The binder covers a surface of a VOC domain-containing protein made up of a short helix near the C terminus, the strand and loops flanking it, and an adjacent loop and helix. Several glutamates lie here among serines and a few hydrophobic side chains.

Target sequence: MFPGTLYETHVKTKNLEVAKEFYTKLGLFHARTIEERRVAFFWFDKENKKEQMLGIWEVSEEAFHTSHFAFKVNYEEIIHAREWLLNKGINPRAAFGLEPSEPMVQTWTPSANLYFYDPDGNSLEFLCLLPEKKKVKQDVMYLSEWESLGSEE

The starting minibinder, 86 residues long: DTTIRKFDDRVDVTYDGETYTFPMSDFTVREKKGRPFLETSRALSDNAKLVVPLIKDESGNFYVAVFYYYSDEDGEYVYLLARKKL

Computed backbone of the complex, before any changes:
Amino acid sequence: MFPGTLYETHVKTKNLEVAKEFYTKLGLFHARTIEERRVAFFWFDKENKKEQMLGIWEVSEEAFHTSHFAFKVNYEEIIHAREWLLNKGINPRAAFGLEPSEPMVQTWTPSANLYFYDPDGNSLEFLCLLPEKKKVKQDVMYLSEWESLGSEE
Amino acid sequence: DTTIRKFDDRVDVTYDGETYTFPMSDFTVREKKGRPFLETSRALSDNAKLVVPLIKDESGNFYVAVFYYYSDEDGEYVYLLARKKL
Repeated sequence: MFPGTLYETHVKTKNLEVAKEFYTKLGLFHARTIEERRVAFFWFDKENKKEQMLGIWEVSEEAFHTSHFAFKVNYEEIIHAREWLLNKGINPRAAFGLEPSEPMVQTWTPSANLYFYDPDGNSLEFLCLLPEKKKVKQDVMYLSEWESLGSEE
Repeated sequence: DTTIRKFDDRVDVTYDGETYTFPMSDFTVREKKGRPFLETSRALSDNAKLVVPLIKDESGNFYVAVFYYYSDEDGEYVYLLARKKL
């Protein structure tokens, strides 16, 4: 059914070799580099082989701008994501006025989220969909706050 | 507009010009998704209450949050009024 699902997105880099090293460290699977265009493609899902793809395009400083995308992860992954990033030398970042000491929740999705940057300053995110909707007025809160909700008397 | 003060024996919450005292002895253990936390609550009316959890964050530090629950014929609503790191 049109339009289908997302298959591919792109980000820009100012240094293709540095970007390739970073996304390989994150565990994406290198698919192909096209040197005459200065672009590298990576698969997101190692197990699946070829379902979703990231394109990383080298551009000049003048043509550079940052982009954002998120990796979908499961619950066990999101609750350990801060430690996982720190072990790889990556610092999660503050977002929406909250510190990255734990995942934060976008209450409308709902999803648990943790944010970080690639070497060029592209905004990256781990995102876990949460099964429960709640009638909460704040747009964002800590995961620990979210999980305290729903208690009955 | 909501403030929290934690003492050894109680938590005081000032909300809408009123101060509510929650003795620590009133906090009971709750569990969600296998994770325990402490909580107490106070009815403000037939359809509104304050709920005060004492939560351990992923770094092992405790904080207090104050939620306002309000219900009507359409359901229950929750407002996060304040949080305070201990």

All structures and outcomes here are computed predictions, and none has been checked by experiment. Each design is made from, and compared with, the best so far, called the reference. Substitutions carry forward only when a design becomes the reference.

The first design, E76L, replaces a binder strand glutamate that only grazes target Lys135. Relative to the reference, it makes the predicted interaction weaker. No reliable binding arrangement emerges, and so marginal a contact does not explain the loss.

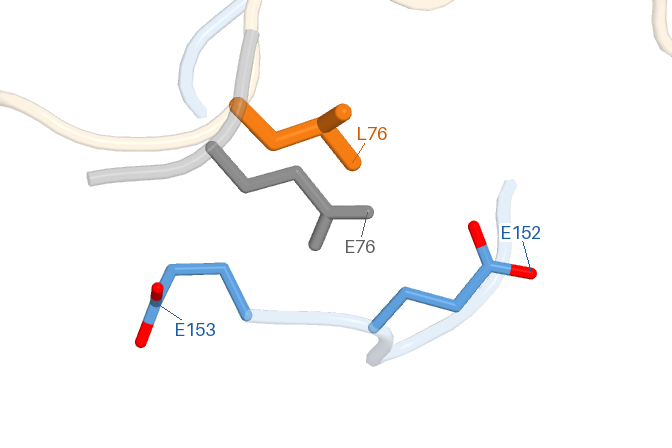
E76L near target Glu152 and Glu153, with the old side chain gray, the new one orange and target residues blue. These views use one predicted model apiece and draw its polar contacts as dashes; the text counts only contacts that most of the models share.

Y69F/K85F alters two binder strands: Tyr69 hydrogen-bonds to the backbone of target Gly150, while Lys85 has no persistent partner. The predicted effect is highly favorable, and this design becomes the reference. Phe69 rests against target Leu149 and Phe85 against target Tyr142. Burial of nonpolar surface probably helps, although the two contributions are not separated.

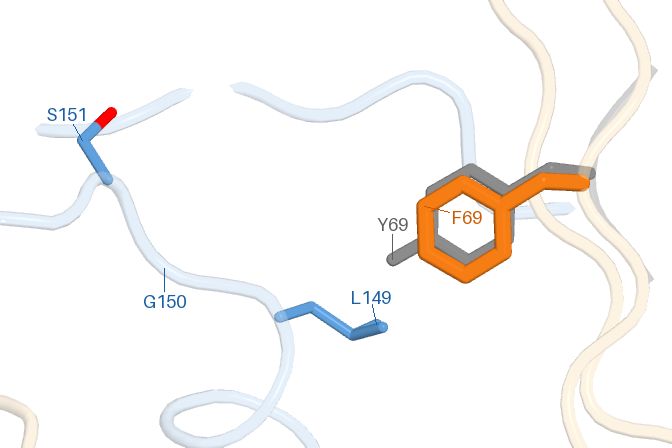
Y69F beside target Leu149, Gly150 and Ser151.

R35M replaces a binder strand arginine that forms a salt bridge with target Glu147. The prediction classifies it as strongly affinity-reducing. The binder's placement becomes uncertain, plausibly because methionine offers length without the positive charge.

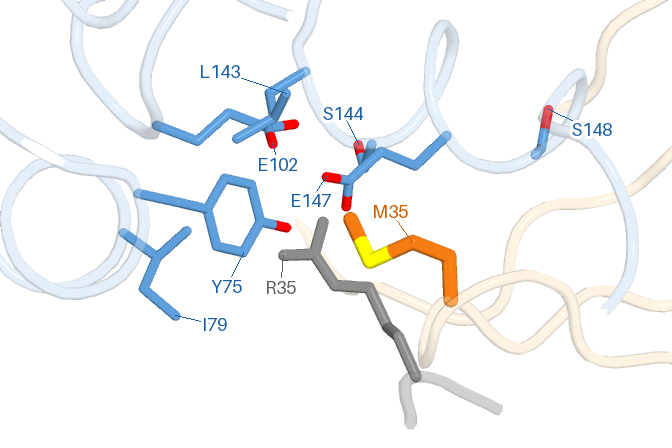
R35M overlaid on the reference pose, near target Tyr75, Ser144 and Glu147.

In E58P/F85S, binder loop residue Glu58 starts against target Glu102, and Phe85 against target Tyr142. This variant is expected to bind about as well as the reference, which is retained. Pro58 still meets target Glu102, whereas Ser85 makes no lasting contact. The ring at 85 may be dispensable, unless proline offsets its loss.

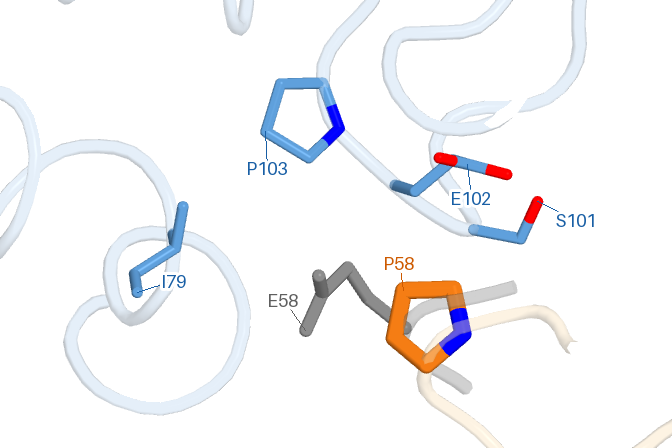
E58P beside target Ile79, Ser101, Glu102 and Pro103.

K56L/R83N changes binder Lys56, which brushes target Ser144, and binder Arg83, which lies against target Tyr142 and pairs with Glu145. These strand substitutions make the modelled interaction much weaker. No dependable complex results. Loss of the salt bridge is a plausible cause, though K56L may contribute.

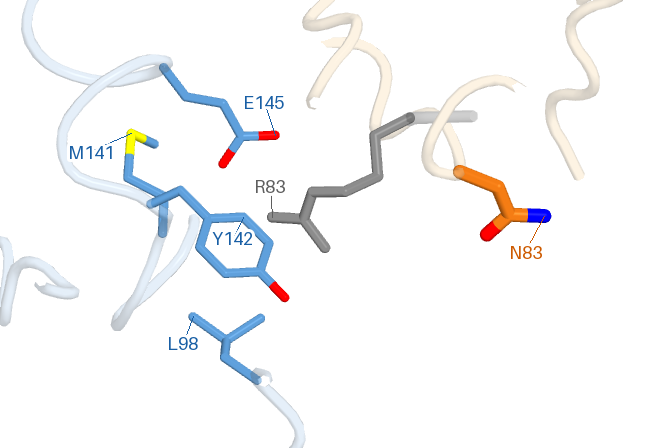
R83N overlaid on the reference pose, near target Tyr142 and Glu145.

R30S/F85K replaces binder strand residues Arg30, salt-bridged to target Glu152, and Phe85, next to target Tyr142. The computed effect is very unfavorable. Neither new residue holds a contact. Since an earlier design tolerates losing Phe85, suspicion falls on the missing arginine, but lysine at 85 could carry its own cost.

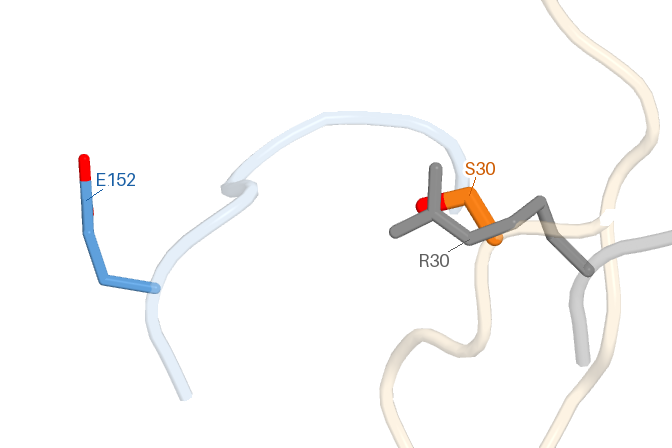
R30S beside target Glu152.

S59H/Y63T changes two binder hydroxyl groups' side chains. Loop residue Ser59 hydrogen-bonds to the backbone of target Ser101, and strand residue Tyr63 bonds to target Ser144 and the backbone of Glu145, against which it also packs. The pair is predicted to be strongly affinity-reducing. The new contacts are uncertain; threonine may be too short to replace the ring, or histidine too bulky for the loop.

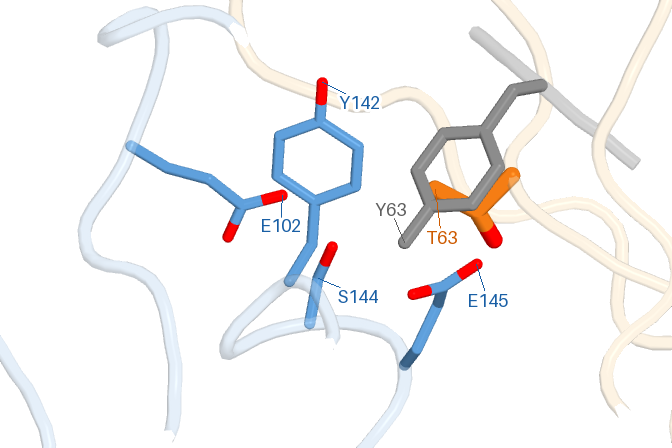
Y63T overlaid on the reference pose, near target Ser144 and Glu145.

F67M replaces a binder strand phenylalanine lying across target Glu145 and Leu149. The variant is expected to be a much weaker binder. It finds no well-defined position, suggesting that a flexible chain cannot stand in for the flat, rigid ring.

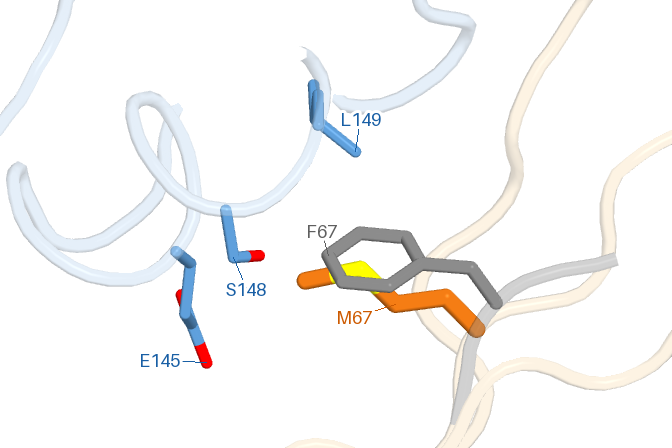
F67M beside target Glu145, Ser148 and Leu149.

D57K reverses the charge of binder strand residue Asp57, which hydrogen-bonds to target Ser101 and sits against the similarly charged Glu102. It makes the predicted interaction much weaker. Lys57 keeps the hydrogen bond, but binder Glu58 and Ser59 lose their contacts with target Glu102 and Ser101. Disturbing this loop apparently outweighs any relief of repulsion.

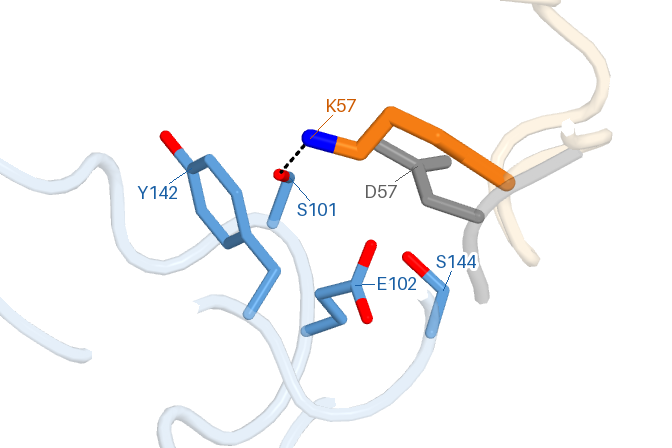
D57K near target Ser101 and Glu102.

F37K exchanges a binder strand residue whose ring covers target Ser148. The modelled effect is highly unfavorable. The binder cannot be placed reliably, perhaps because lysine sacrifices packing and brings a charge into a sheltered site.

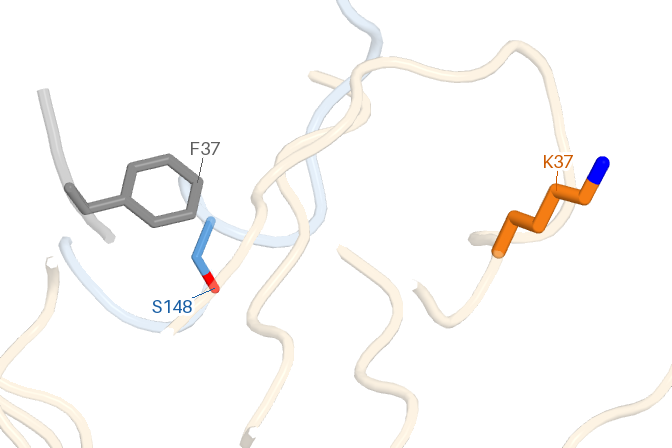
F37K overlaid on the reference pose, beside target Ser148.

A65S adds a hydroxyl to a binder strand alanine that scarcely reaches target Glu145. It is predicted to be affinity-enhancing and becomes the reference. Ser65 packs against that glutamate and hydrogen-bonds to it, likely supplying a polar partner with little added bulk. Binder Glu58 also gains contact with target Ile79.

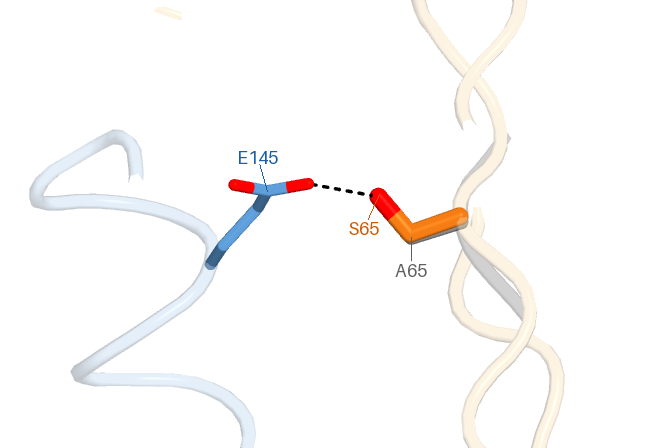
A65S beside target Glu145.

S59D alters binder Ser59, which now hydrogen-bonds to target Arg82 as well as the Ser101 backbone. The variant is expected to be about equally effective, and the reference stands. Asp59 forms a salt bridge with target Arg82 but gives up Ser101, so gain and loss may cancel.

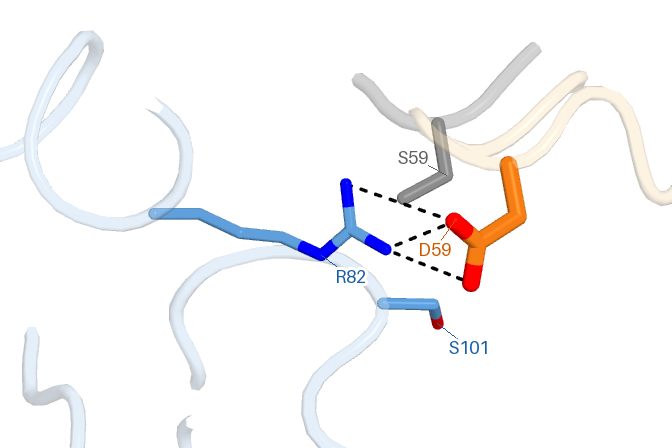
S59D beside target Arg82 and Ser101.

I55T/Y63E changes binder strand residues Ile55, against target Ser144, and Tyr63, against target Glu145. Together they make the computed interaction far weaker. No convincing arrangement remains. Both reduce nonpolar surface, and Glu63 would probably be repelled by target Glu145.

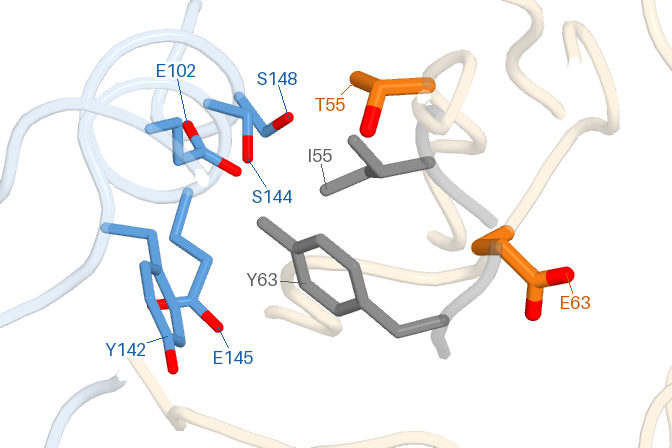
I55T/Y63E near target Glu102, Ser144, Glu145 and Ser148.

E58L/Y63F replaces binder Glu58, touching target Ile79 and Glu102, and binder Tyr63, hydrogen-bonded to the backbone of target Glu145. The predicted effect is favorable, making this the reference. Leu58 keeps both contacts and adds a hydrogen bond from its backbone to target Glu102, while Phe63 still packs against target Glu145. Removing a charge beside an acidic residue may help, and the ring at 63 seems to matter more than its hydroxyl, but neither substitution is tested alone.

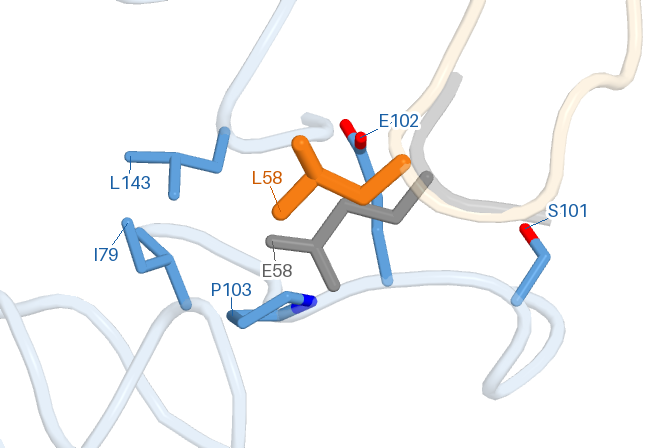
E58L near target Ile79, Glu102 and Leu143.

D57E/N61S lengthens binder Asp57, the hydrogen-bond partner of target Ser101, and shortens binder strand residue Asn61, which just skims that serine. The prediction classes the pair as strongly affinity-reducing. The binding geometry becomes uncertain. Charge is conserved, so altered shape around the intervening loop is the likelier cause.

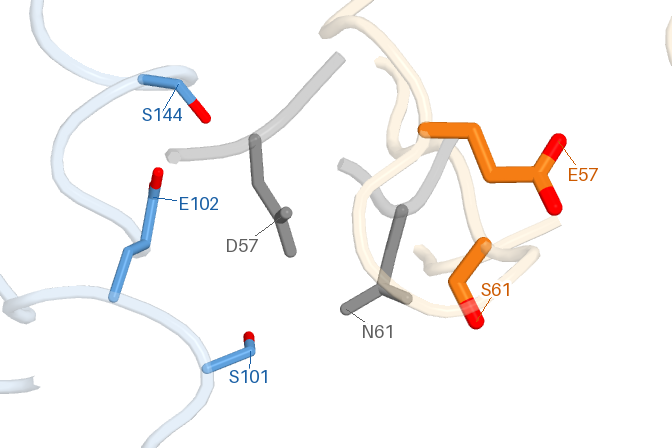
D57E/N61S overlaid on the reference pose, near target Ser101, Glu102 and Ser144.

N61I changes only that asparagine, with its glancing approach to target Ser101. This variant is expected to bind much more weakly. Ile61 has no stable partner, and hydrogen bonds from binder Arg35 to target Tyr75 and binder Leu58 to target Glu102 disappear, although some packing is gained elsewhere. Direct contacts explain little; Asn61 may support the binder's loop shape.

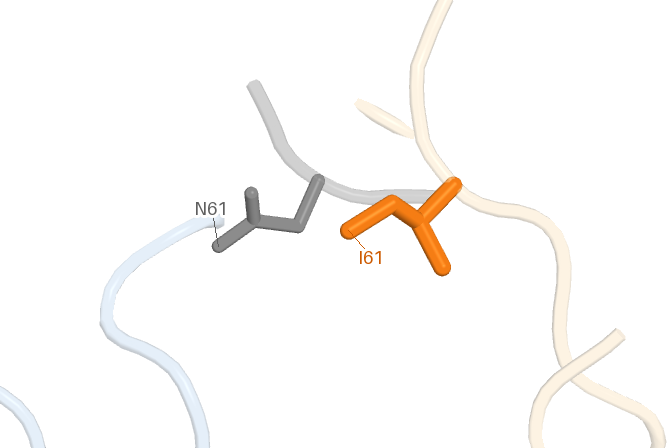
N61I, with the reference binder overlaid on the new pose and no target residue near enough to draw.

R83I replaces binder Arg83, which packs against target Tyr142 and Glu145 and forms a salt bridge with the latter. It makes the predicted interaction much weaker. Ile83 preserves both packing contacts, which points to the charge pair as the important feature.

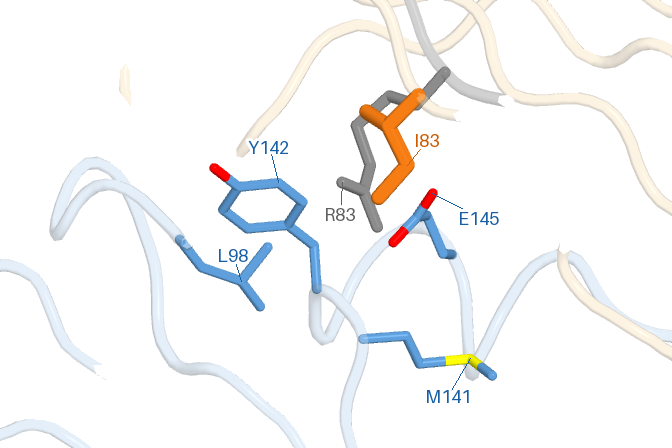
R83I near target Tyr142 and Glu145.

F37I/N61H alters binder Phe37, over target Ser148, and binder Asn61, at the fringe of target Ser101. The computed effect is unfavorable. Both new residues keep those contacts, but binder Lys33 and Arg35 lose target Tyr75, and binder Lys32 loses target Glu147. Either substitution might shift how the binder sits.

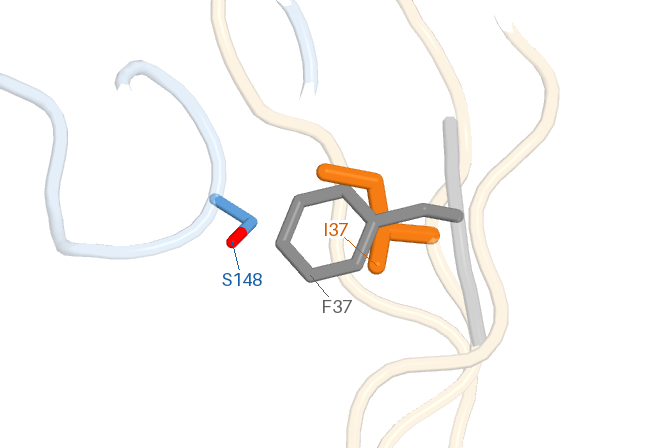
F37I beside target Ser148.

The best design overall carries E58L/Y63F/A65S/Y69F/K85F. Its interface is modelled with confidence, and it is predicted to bind far better than the start.

Its sequence: DTTIRKFDDRVDVTYDGETYTFPMSDFTVREKKGRPFLETSRALSDNAKLVVPLIKDLSGNFFVSVFYFYSDEDGEYVYLLARKFL

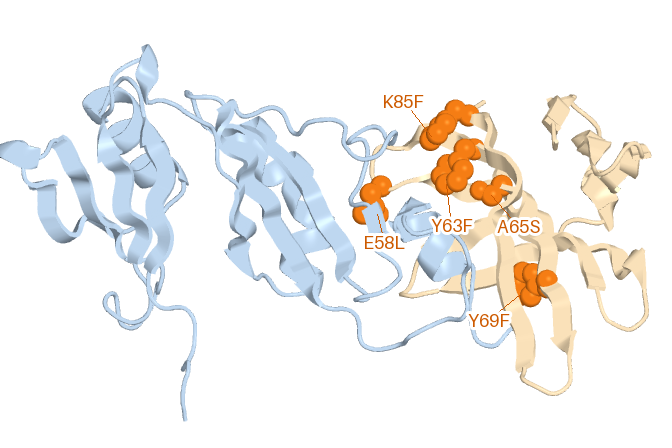
The final complex, with the target pale blue, the binder pale orange and side chains that differ from the start as orange spheres.

Against this target, the predictions favor a sheet that lays hydrophobic side chains over the short helix, while binder Val78 and Leu80 make backbone hydrogen bonds to the target's Lys135–Gln138 stretch. Phenylalanines at binder positions 37, 63, 67 and 69 suit the surface formed by target Glu145, Ser148 and Leu149. The target's glutamates call for complementary binder residues: Arg35 for Glu147, Arg83 and the small donor Ser65 for Glu145, and probably Arg30 for Glu152. Around the binder loop facing target Ser101, the predictions favor keeping Asp57 and Asn61, with Leu58 in the best combination; binder positions 58, 59 and 85 appear to allow some variety. They disfavor neutralizing the arginines, trading the central rings for flexible or charged chains, and assuming that a residue with little direct contact is free to change.